The target is lysozyme from Sphingobacteriaceae.

Target sequence: MRPSEKAIQAIKNREKLRLVSYKLPGEKHYTIGWGHYCDRTPELDRPGARISRAQADAFLMQDVLEKTKALNSFLKVDVSQDVYDALVSTLYQYNPKNLYLRYIFERINFGATVPTIAKLISSIPSNKYNKKARKVDALLATTGKVHDIDTIKV

Starting binder sequence: MEPFLSKEELDEEVREARARAARLGIEVSDDEAKEAIELFDQLMNPASPHGGDPDSPQAKRFRRLLNAIRKRSQ

Co-folded model of the target and the binder:
Amino acid sequence: MRPSEKAIQAIKNREKLRLVSYKLPGEKHYTIGWGHYCDRTPELDRPGARISRAQADAFLMQDVLEKTKALNSFLKVDVSQDVYDALVSTLYQYNPKNLYLRYIFERINFGATVPTIAKLISSIPSNKYNKKARKVDALLATTGKVHDIDTIKV
Amino acid sequence: MEPFLSKEELDEEVREARARAARLGIEVSDDEAKEAIELFDQLMNPASPHGGDPDSPQAKRFRRLLNAIRKRSQ
């Protein structure tokens, strides 16, 4: 399967565009663009690195493709496009080897209703902002609508 | 501790899991499906004594149960 524009929109709404590199407290590497972590982009892993909007979009699509390849390798059953888009949006923020994601994939492969998949996404341990992000993803899975993260209450 | 699924939600999850298995030619009993789902709930709940521990007895039992079910299709 491939992600739709809904997955891309959910990621863009959440990650916000930053054309100058920044470093979050406690992280080893800089971030730039639509949340592109520069652990494997050493030329941008520095203060004051700058990219264009076109470069940010290219990194986004490359990062999404990588997460999609990982997702397709873990899923052994068909899911709706809305569930798939929600999982891509969620997986964008996590290492695919994250324990909670692995349990979610196993549960889906066993057989889960869409409401339960949404509950599982919402149950990933997260800070306050990422709890909002998981609720956006859960609502995408259940309703097919991409909610604005800035209007979500948790 | 509040359960992850209500009794009614669990019954629906059991039906869904068994229906999916049947589409793949795999027979799974109500009891097996219920056990797998309940073990999963224990693993995903961070407040559970076993939540998030891949080496817990519950995580090991869950993996053994899924592997046994998967082998029925081979």

All structures and outcomes here are computed rather than measured, so real binding may differ.

## Trial 1: I37A

Binder Ile37, in helix 2, rests against the target's Arg107 and Phe110. What does I37A do?

It brings a large predicted loss against the starting design, which remains the template, the best design so far. The binder can no longer be placed reliably, probably because alanine is too short to fill the space beside the Phe110 ring.

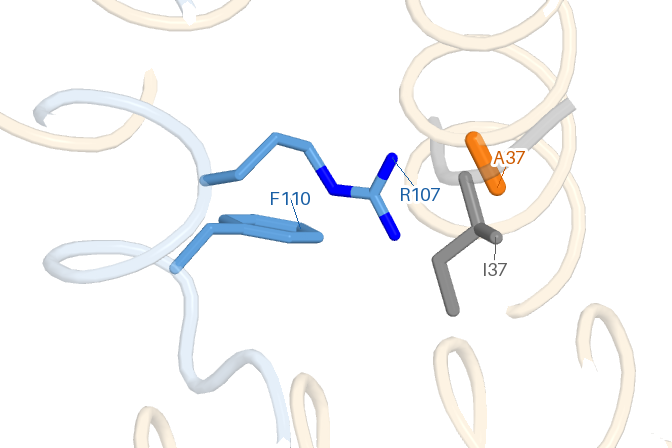
I37A beside target Arg107 and Phe110, with the old side chain gray, the new one orange and target residues blue. The close-ups each come from a single predicted structure, whose polar contacts are dashed; the description keeps to bonds found in a majority of the models.

## Trial 2: Helices 1 and 2

In helix 1, binder Glu9 forms a salt bridge with target Lys119, Glu16 touches Ala112 and Thr113, and Ala17 touches Phe110. Binder Met44, in helix 2, meets Tyr100, Tyr103, Ile104 and Leu120. How do E9D, E16D, A17D and M44F fare together?

The predicted effect is strongly negative, and no dependable binding position emerges. Burying Asp17's charge against target Phe110 is plausibly costly, though no change is isolated.

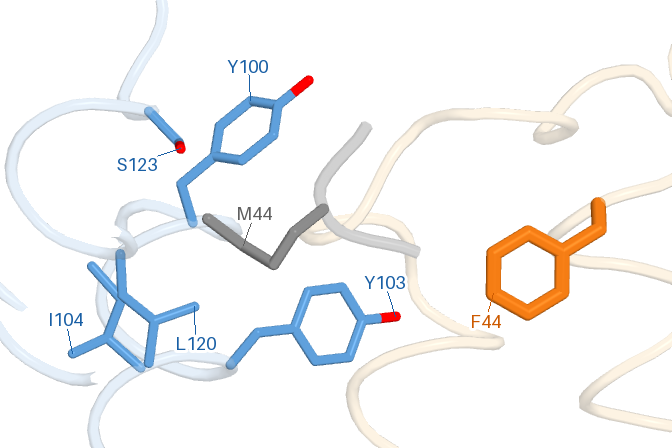
M44F, overlaid on the earlier design's pose, with target Tyr100, Tyr103, Ile104 and Leu120.

## Trial 3: Across the helices

Binder Arg20 touches target Val77 and Gly111 and hydrogen-bonds to the Ile108 backbone. Binder Met44 lies on the patch around Tyr103, while Ala21 and Arg70 lack steady partners. What follows from R20H, A21F, M44L and R70Y?

A predicted gain follows, and all four changes enter the template. The binder shifts, with His20, Phe21 and Phe40 now meeting target Phe110 and Tyr70 grazing it, while Leu44 keeps only Tyr103. Surrounding Phe110 with rings may bury it better, but no single change can take the credit.

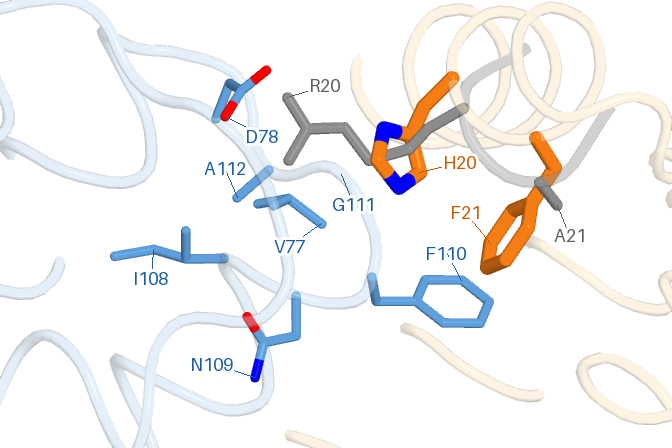
R20H and A21F near target Val77, Ile108, Phe110 and Gly111.

## Trial 4: F4Y

Phe4, in the binder's opening loop, lies against target Lys119 and Leu120, and its backbone hydrogen-bonds to Lys119. What happens when F4Y adds a hydroxyl?

The result is a large predicted loss. Tyr4 keeps the same contacts, so they do not explain it.

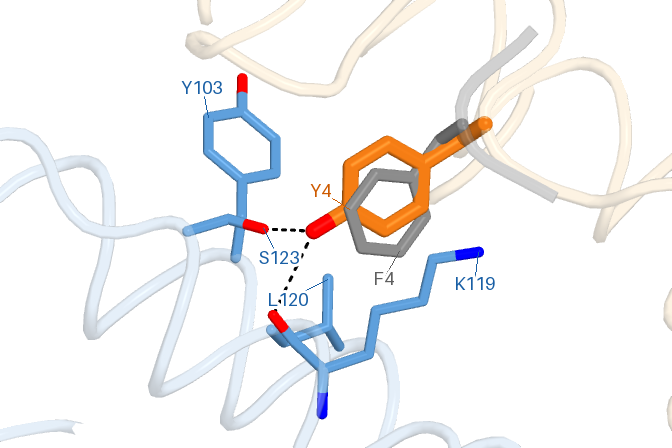
F4Y beside target Lys119 and Leu120.

## Trial 5: Charge and size

Binder Glu9 pairs with target Lys119. Binder Ala17, Ala36 and Phe40 all touch Phe110, with Phe40 also covering Glu106 and Arg107. What comes of E9Q, A17K, A36V and F40G?

Together they give a large predicted loss and an uncertain placement. Glycine removes a central ring and tends to loosen helices, while lysine and valine may crowd target Phe110. Any of these could contribute.

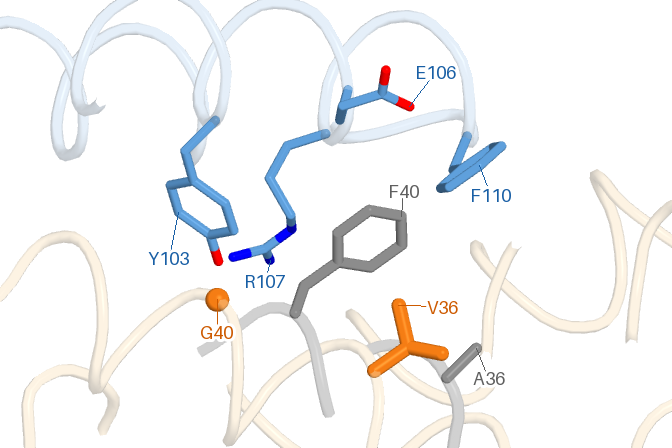
F40G and A36V facing target Glu106, Arg107 and Phe110.

## Trial 6: Helices and a loop

Binder Glu9 bridges to target Lys119, and Phe40 spans Glu106, Arg107 and Phe110. The binder's Gly52 and Arg63 only brush Leu99 and Glu106, respectively. How does it respond to E9G, F40L, G52D and R63M?

The predicted effect is sharply negative, leaving no trustworthy arrangement of the complex. Giving up both a charged partner for Lys119 and an aromatic ring is one possible cause.

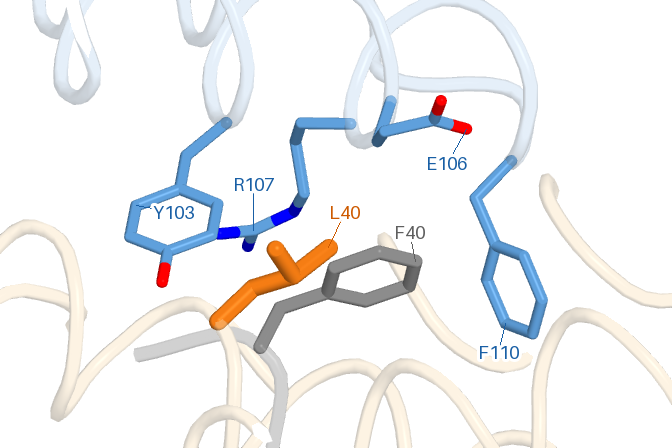
F40L with target Tyr103, Glu106, Arg107 and Phe110.

## Trial 7: D41Q

Binder Asp41, in helix 2, just grazes target Tyr103. Does swapping its charge for a longer, neutral side chain with D41Q matter?

It does, giving a predicted loss. Gln41 has no steady partner, and its neighbours rearrange: binder Leu43 replaces Asn45 against Tyr103, the Leu44 backbone bonds to Tyr100, and Pro46 leaves Leu99. The cost may therefore be indirect.

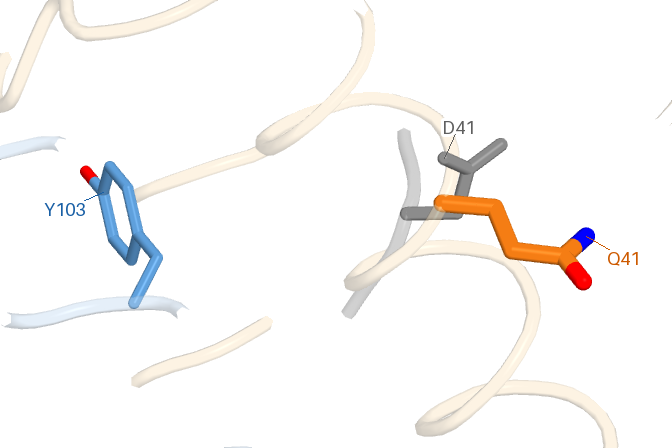
D41Q next to target Tyr103.

## Trial 8: E13Q

Binder Glu13, in helix 1, forms a salt bridge with target Arg107 and hydrogen-bonds to Thr113, its backbone and Thr116. What does the similarly shaped but neutral E13Q do?

It causes a large predicted loss. Gln13 hydrogen-bonds to Arg107 but leaves the threonines to binder Glu16, and binder Phe4 comes off Lys119 and Leu120. A carboxylate seems suited to balancing the arginine while accepting bonds from the threonines.

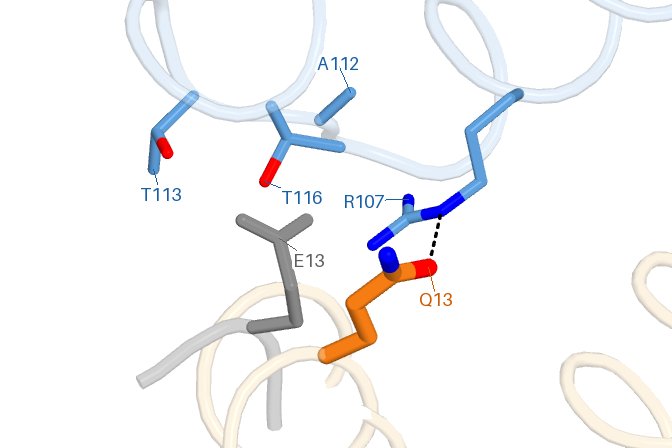
E13Q among target Arg107, Thr113 and Thr116.

## Trial 9: A33F

Binder Ala33, in helix 2, makes only glancing contact with target Phe110. What if A33F puts another ring there?

The predicted loss is large, and the binder finds no convincing position. There may be no room for so bulky a group among the side chains already surrounding Phe110.

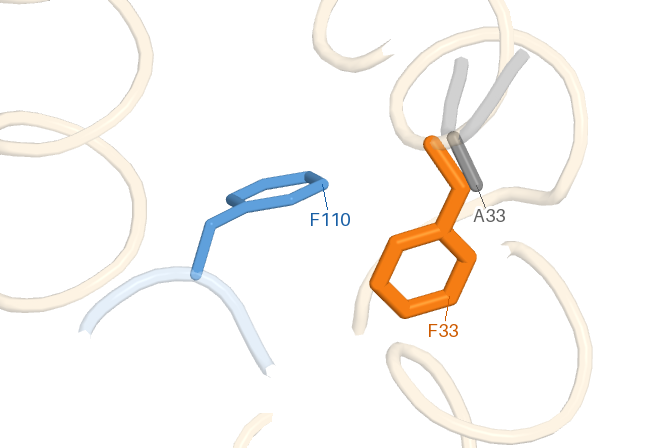
A33F beside target Phe110.

## Trial 10: Aromatic side chains

Binder Glu9 pairs with target Lys119, Glu16 touches Thr113, Phe40 covers Glu106, Arg107 and Phe110, and Leu44 meets Tyr103. How do E9D, E16Y, F40Y and L44F turn out?

Their predicted effect is strongly negative. Tyr16 and Phe44 reach more of the target, but Asp9 loses the salt bridge, and Tyr40 leaves Phe110 and bonds to the backbone of Tyr103 and Ile104. Broader contact apparently fails to make up for what is displaced.

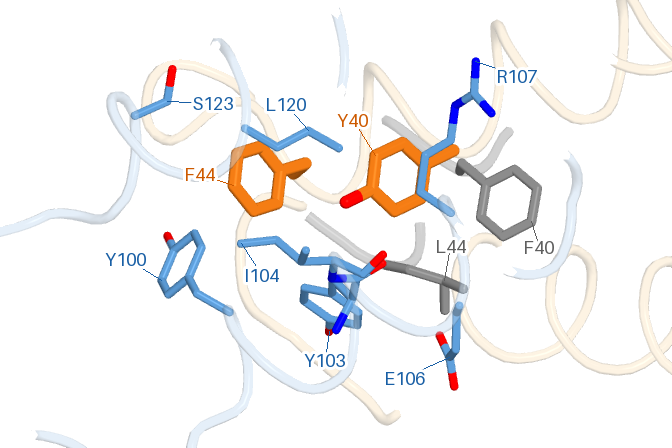
F40Y and L44F with target Tyr100, Tyr103, Ile104, Arg107 and Leu120.

## Trial 11: F62L

Binder Phe62, in helix 3, has no lasting target contact in the template. What does the smaller side chain of F62L bring?

It brings a large predicted gain and joins the template. Leu62 has no steady partner either. Binder Leu43 replaces Asn45 against target Tyr103, and Pro46 draws back from Leu99 and Tyr100. Better packing within the binder is possible, but the contacts do not explain the gain.

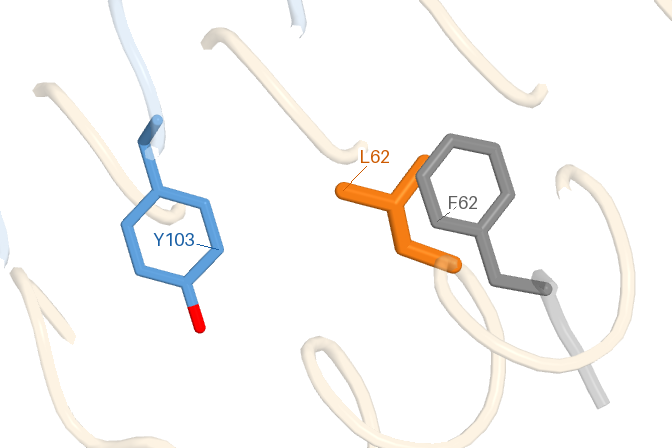
F62L with target Tyr103.

## Trial 12: Added charges

Binder Phe4 touches target Lys119 and Leu120, Phe40 covers Glu106, Arg107 and Phe110, and Leu44 now meets Tyr100, Tyr103 and Ile104. Gly51, in a binder loop, has no regular partner. What results from F4R, F40L, L44R and G51D?

A large predicted loss results, with the binding position unresolved. Arg44 would bring charge into a mostly nonpolar patch, though the other changes may share the blame.

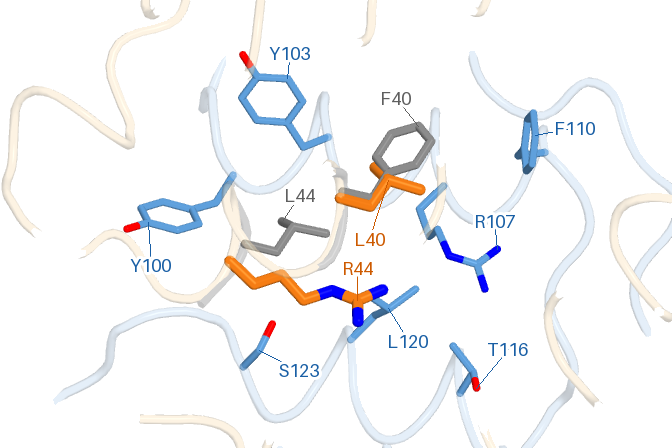
L44R and F40L, overlaid on the earlier design's pose, with target Tyr100, Tyr103, Arg107 and Phe110.

## Trial 13: F40L

Binder Phe40 still lies across target Glu106, Arg107 and Phe110. What does F40L do alone?

The predicted effect is strongly negative. Leu40 keeps Glu106 and Arg107 but misses Phe110. Binder Arg63 loses its salt bridge to Glu106, although Asp41 gains one to Arg107. Being nonpolar seems insufficient here: phenylalanine reaches Phe110, whereas neither leucine nor the tyrosine of trial 10 holds that contact.

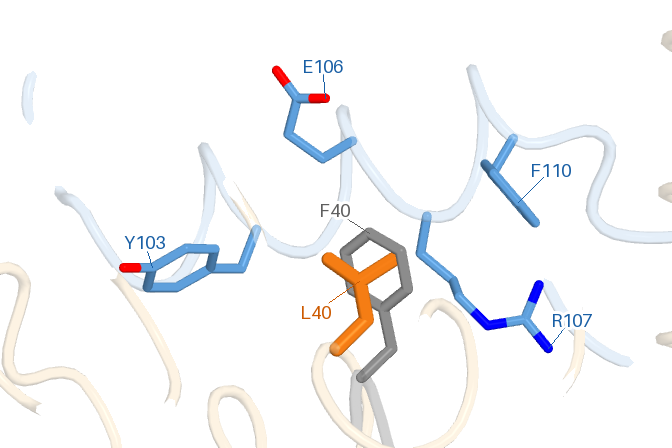
F40L facing target Glu106, Arg107 and Phe110.

## Trial 14: Charge reversal and rings

Binder Glu9 pairs with target Lys119, Ala33 skims Phe110, Phe40 presses on Glu106, Arg107 and Phe110, and Pro46 brushes Tyr100 and Ser123. Where do E9K, A33F, F40Y and P46A lead?

They lead to a large predicted loss, with no reliable placement. A33F alone did the same to an earlier template and may suffice here. Binder Lys9 could also repel target Lys119.

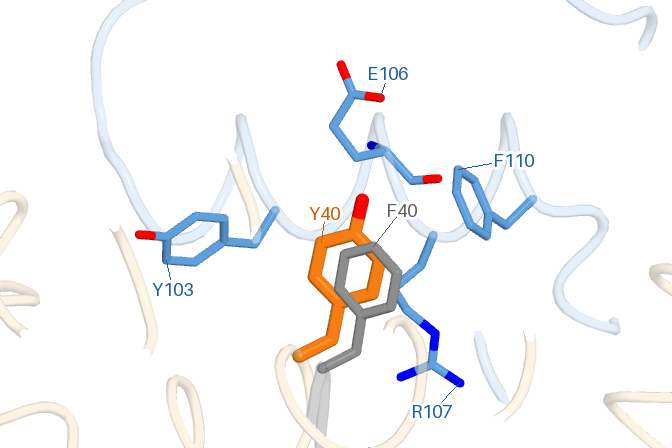
F40Y near target Tyr103, Glu106, Arg107 and Phe110.

## Trial 15: Acidic side chains

Binder Leu5 lightly touches target Thr116 and Lys119, and Glu12 grazes Thr113. Binder Glu13 bonds to Arg107, Thr113 and Thr116, while Arg63 pairs with Glu106 near the like-charged target Arg102. What do L5M, E12D, E13D and R63E produce?

They produce a predicted loss. Met5 settles on Thr116, Asp12 still grazes Thr113, and Asp13 keeps the polar bonds but fits less closely against Thr113. Glu63 gives up the salt bridge. That or the shorter acid at 13 may be responsible.

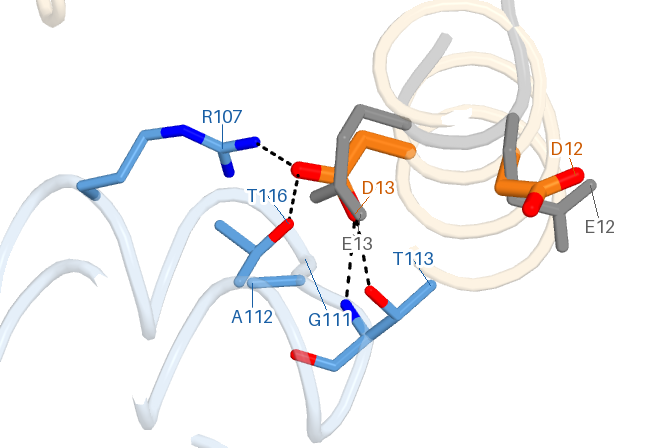
E13D and E12D beside target Arg107, Thr113 and Thr116.

## Trial 16: F4L

Binder Phe4 rests on target Lys119 and Leu120, with its backbone bonded to Lys119. How does F4L compare?

The predicted effect is positive, and the template takes on Leu4. It keeps its interactions with Lys119 and releases Leu120, which binder Leu44 now reaches, while Pro46 meets target Ser123. The smaller side chain may let helix 2 settle closer.

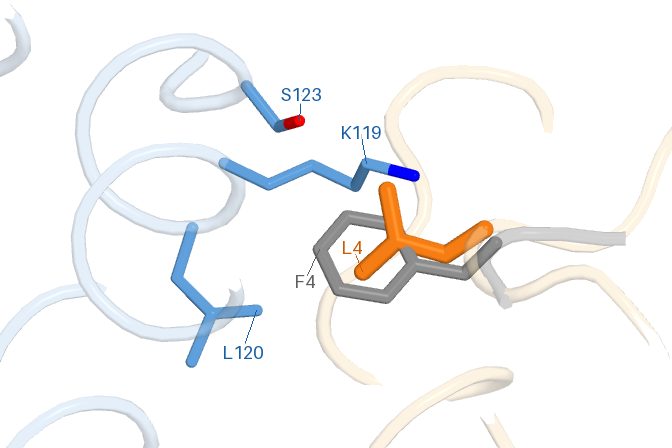
F4L with target Lys119, Leu120 and Ser123.

## Trial 17: Similar residues and a lysine

Binder Glu9 pairs with target Lys119, and Leu44 covers Tyr100, Tyr103, Ile104 and Leu120. In binder helix 3, Ala59 grazes Tyr103 and Ile69 touches Phe110. What is the effect of E9D, L44I, A59K and I69L?

It is a large predicted loss. Asp9 and Leu69 keep their partners, Lys59 lies on Tyr103, and Ile44 trades Tyr100 for Arg107. Elsewhere, binder Leu4 loses its backbone bond, His20 leaves Val77 and Pro46 leaves Ser123. This suggests a disturbed fit across the interface, without singling out a change.

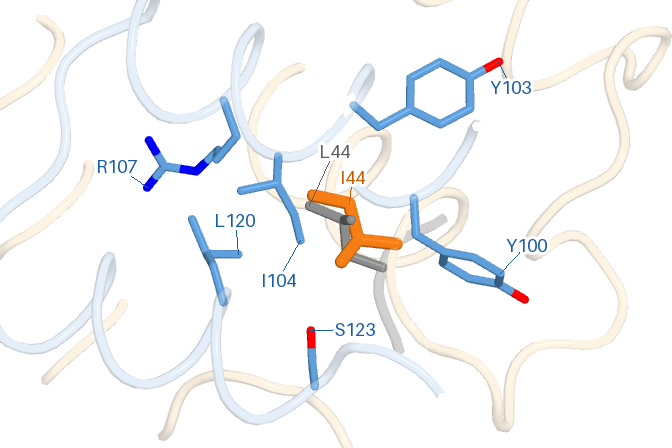
L44I among target Tyr100, Tyr103, Ile104, Arg107 and Leu120.

## What the target wants

The best design comes from trial 16. It carries F4L, R20H, A21F, M44L, F62L and R70Y, for a large predicted gain over the start.

Final binder sequence: MEPLLSKEELDEEVREARAHFARLGIEVSDDEAKEAIELFDQLLNPASPHGGDPDSPQAKRLRRLLNAIYKRSQ

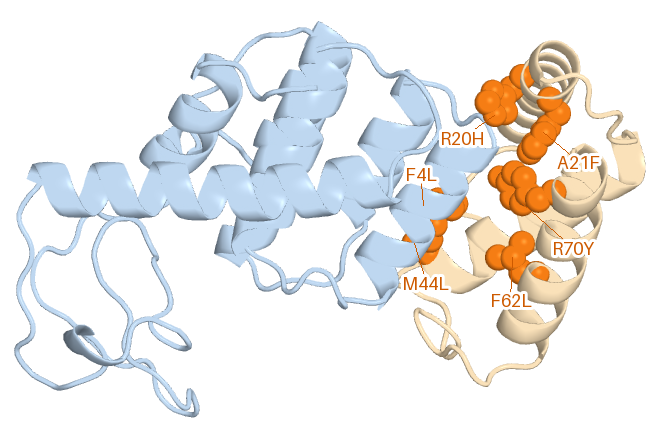
The final complex, with the target pale blue, the binder pale orange and side chains that differ from the start as orange spheres.

The predictions favor a snug, largely nonpolar enclosure for target Phe110. The binder builds it from rings at His20, Phe21 and Phe40, branched side chains at Ile37, Leu66 and Ile69, and small alanines at 17 and 36. Beside it, binder Leu43 and Leu44 cover the patch around target Tyr103.

The favored polar anchor is binder Glu13, linking target Arg107, Thr113 and Thr116. Salt bridges from binder Glu9 to Lys119 and Arg63 to Glu106 accompany it, though neither is tested alone. Leucine is preferred to phenylalanine at binder positions 4 and 62, even though 62 lacks steady target contact.

The predictions argue against shrinking binder Ile37 or Phe40, replacing Glu13 or Asp41 with glutamine, and placing phenylalanine at 33 or tyrosine at 4. Charges at 17 or 44 also look unfavorable, though that evidence comes only from combined changes.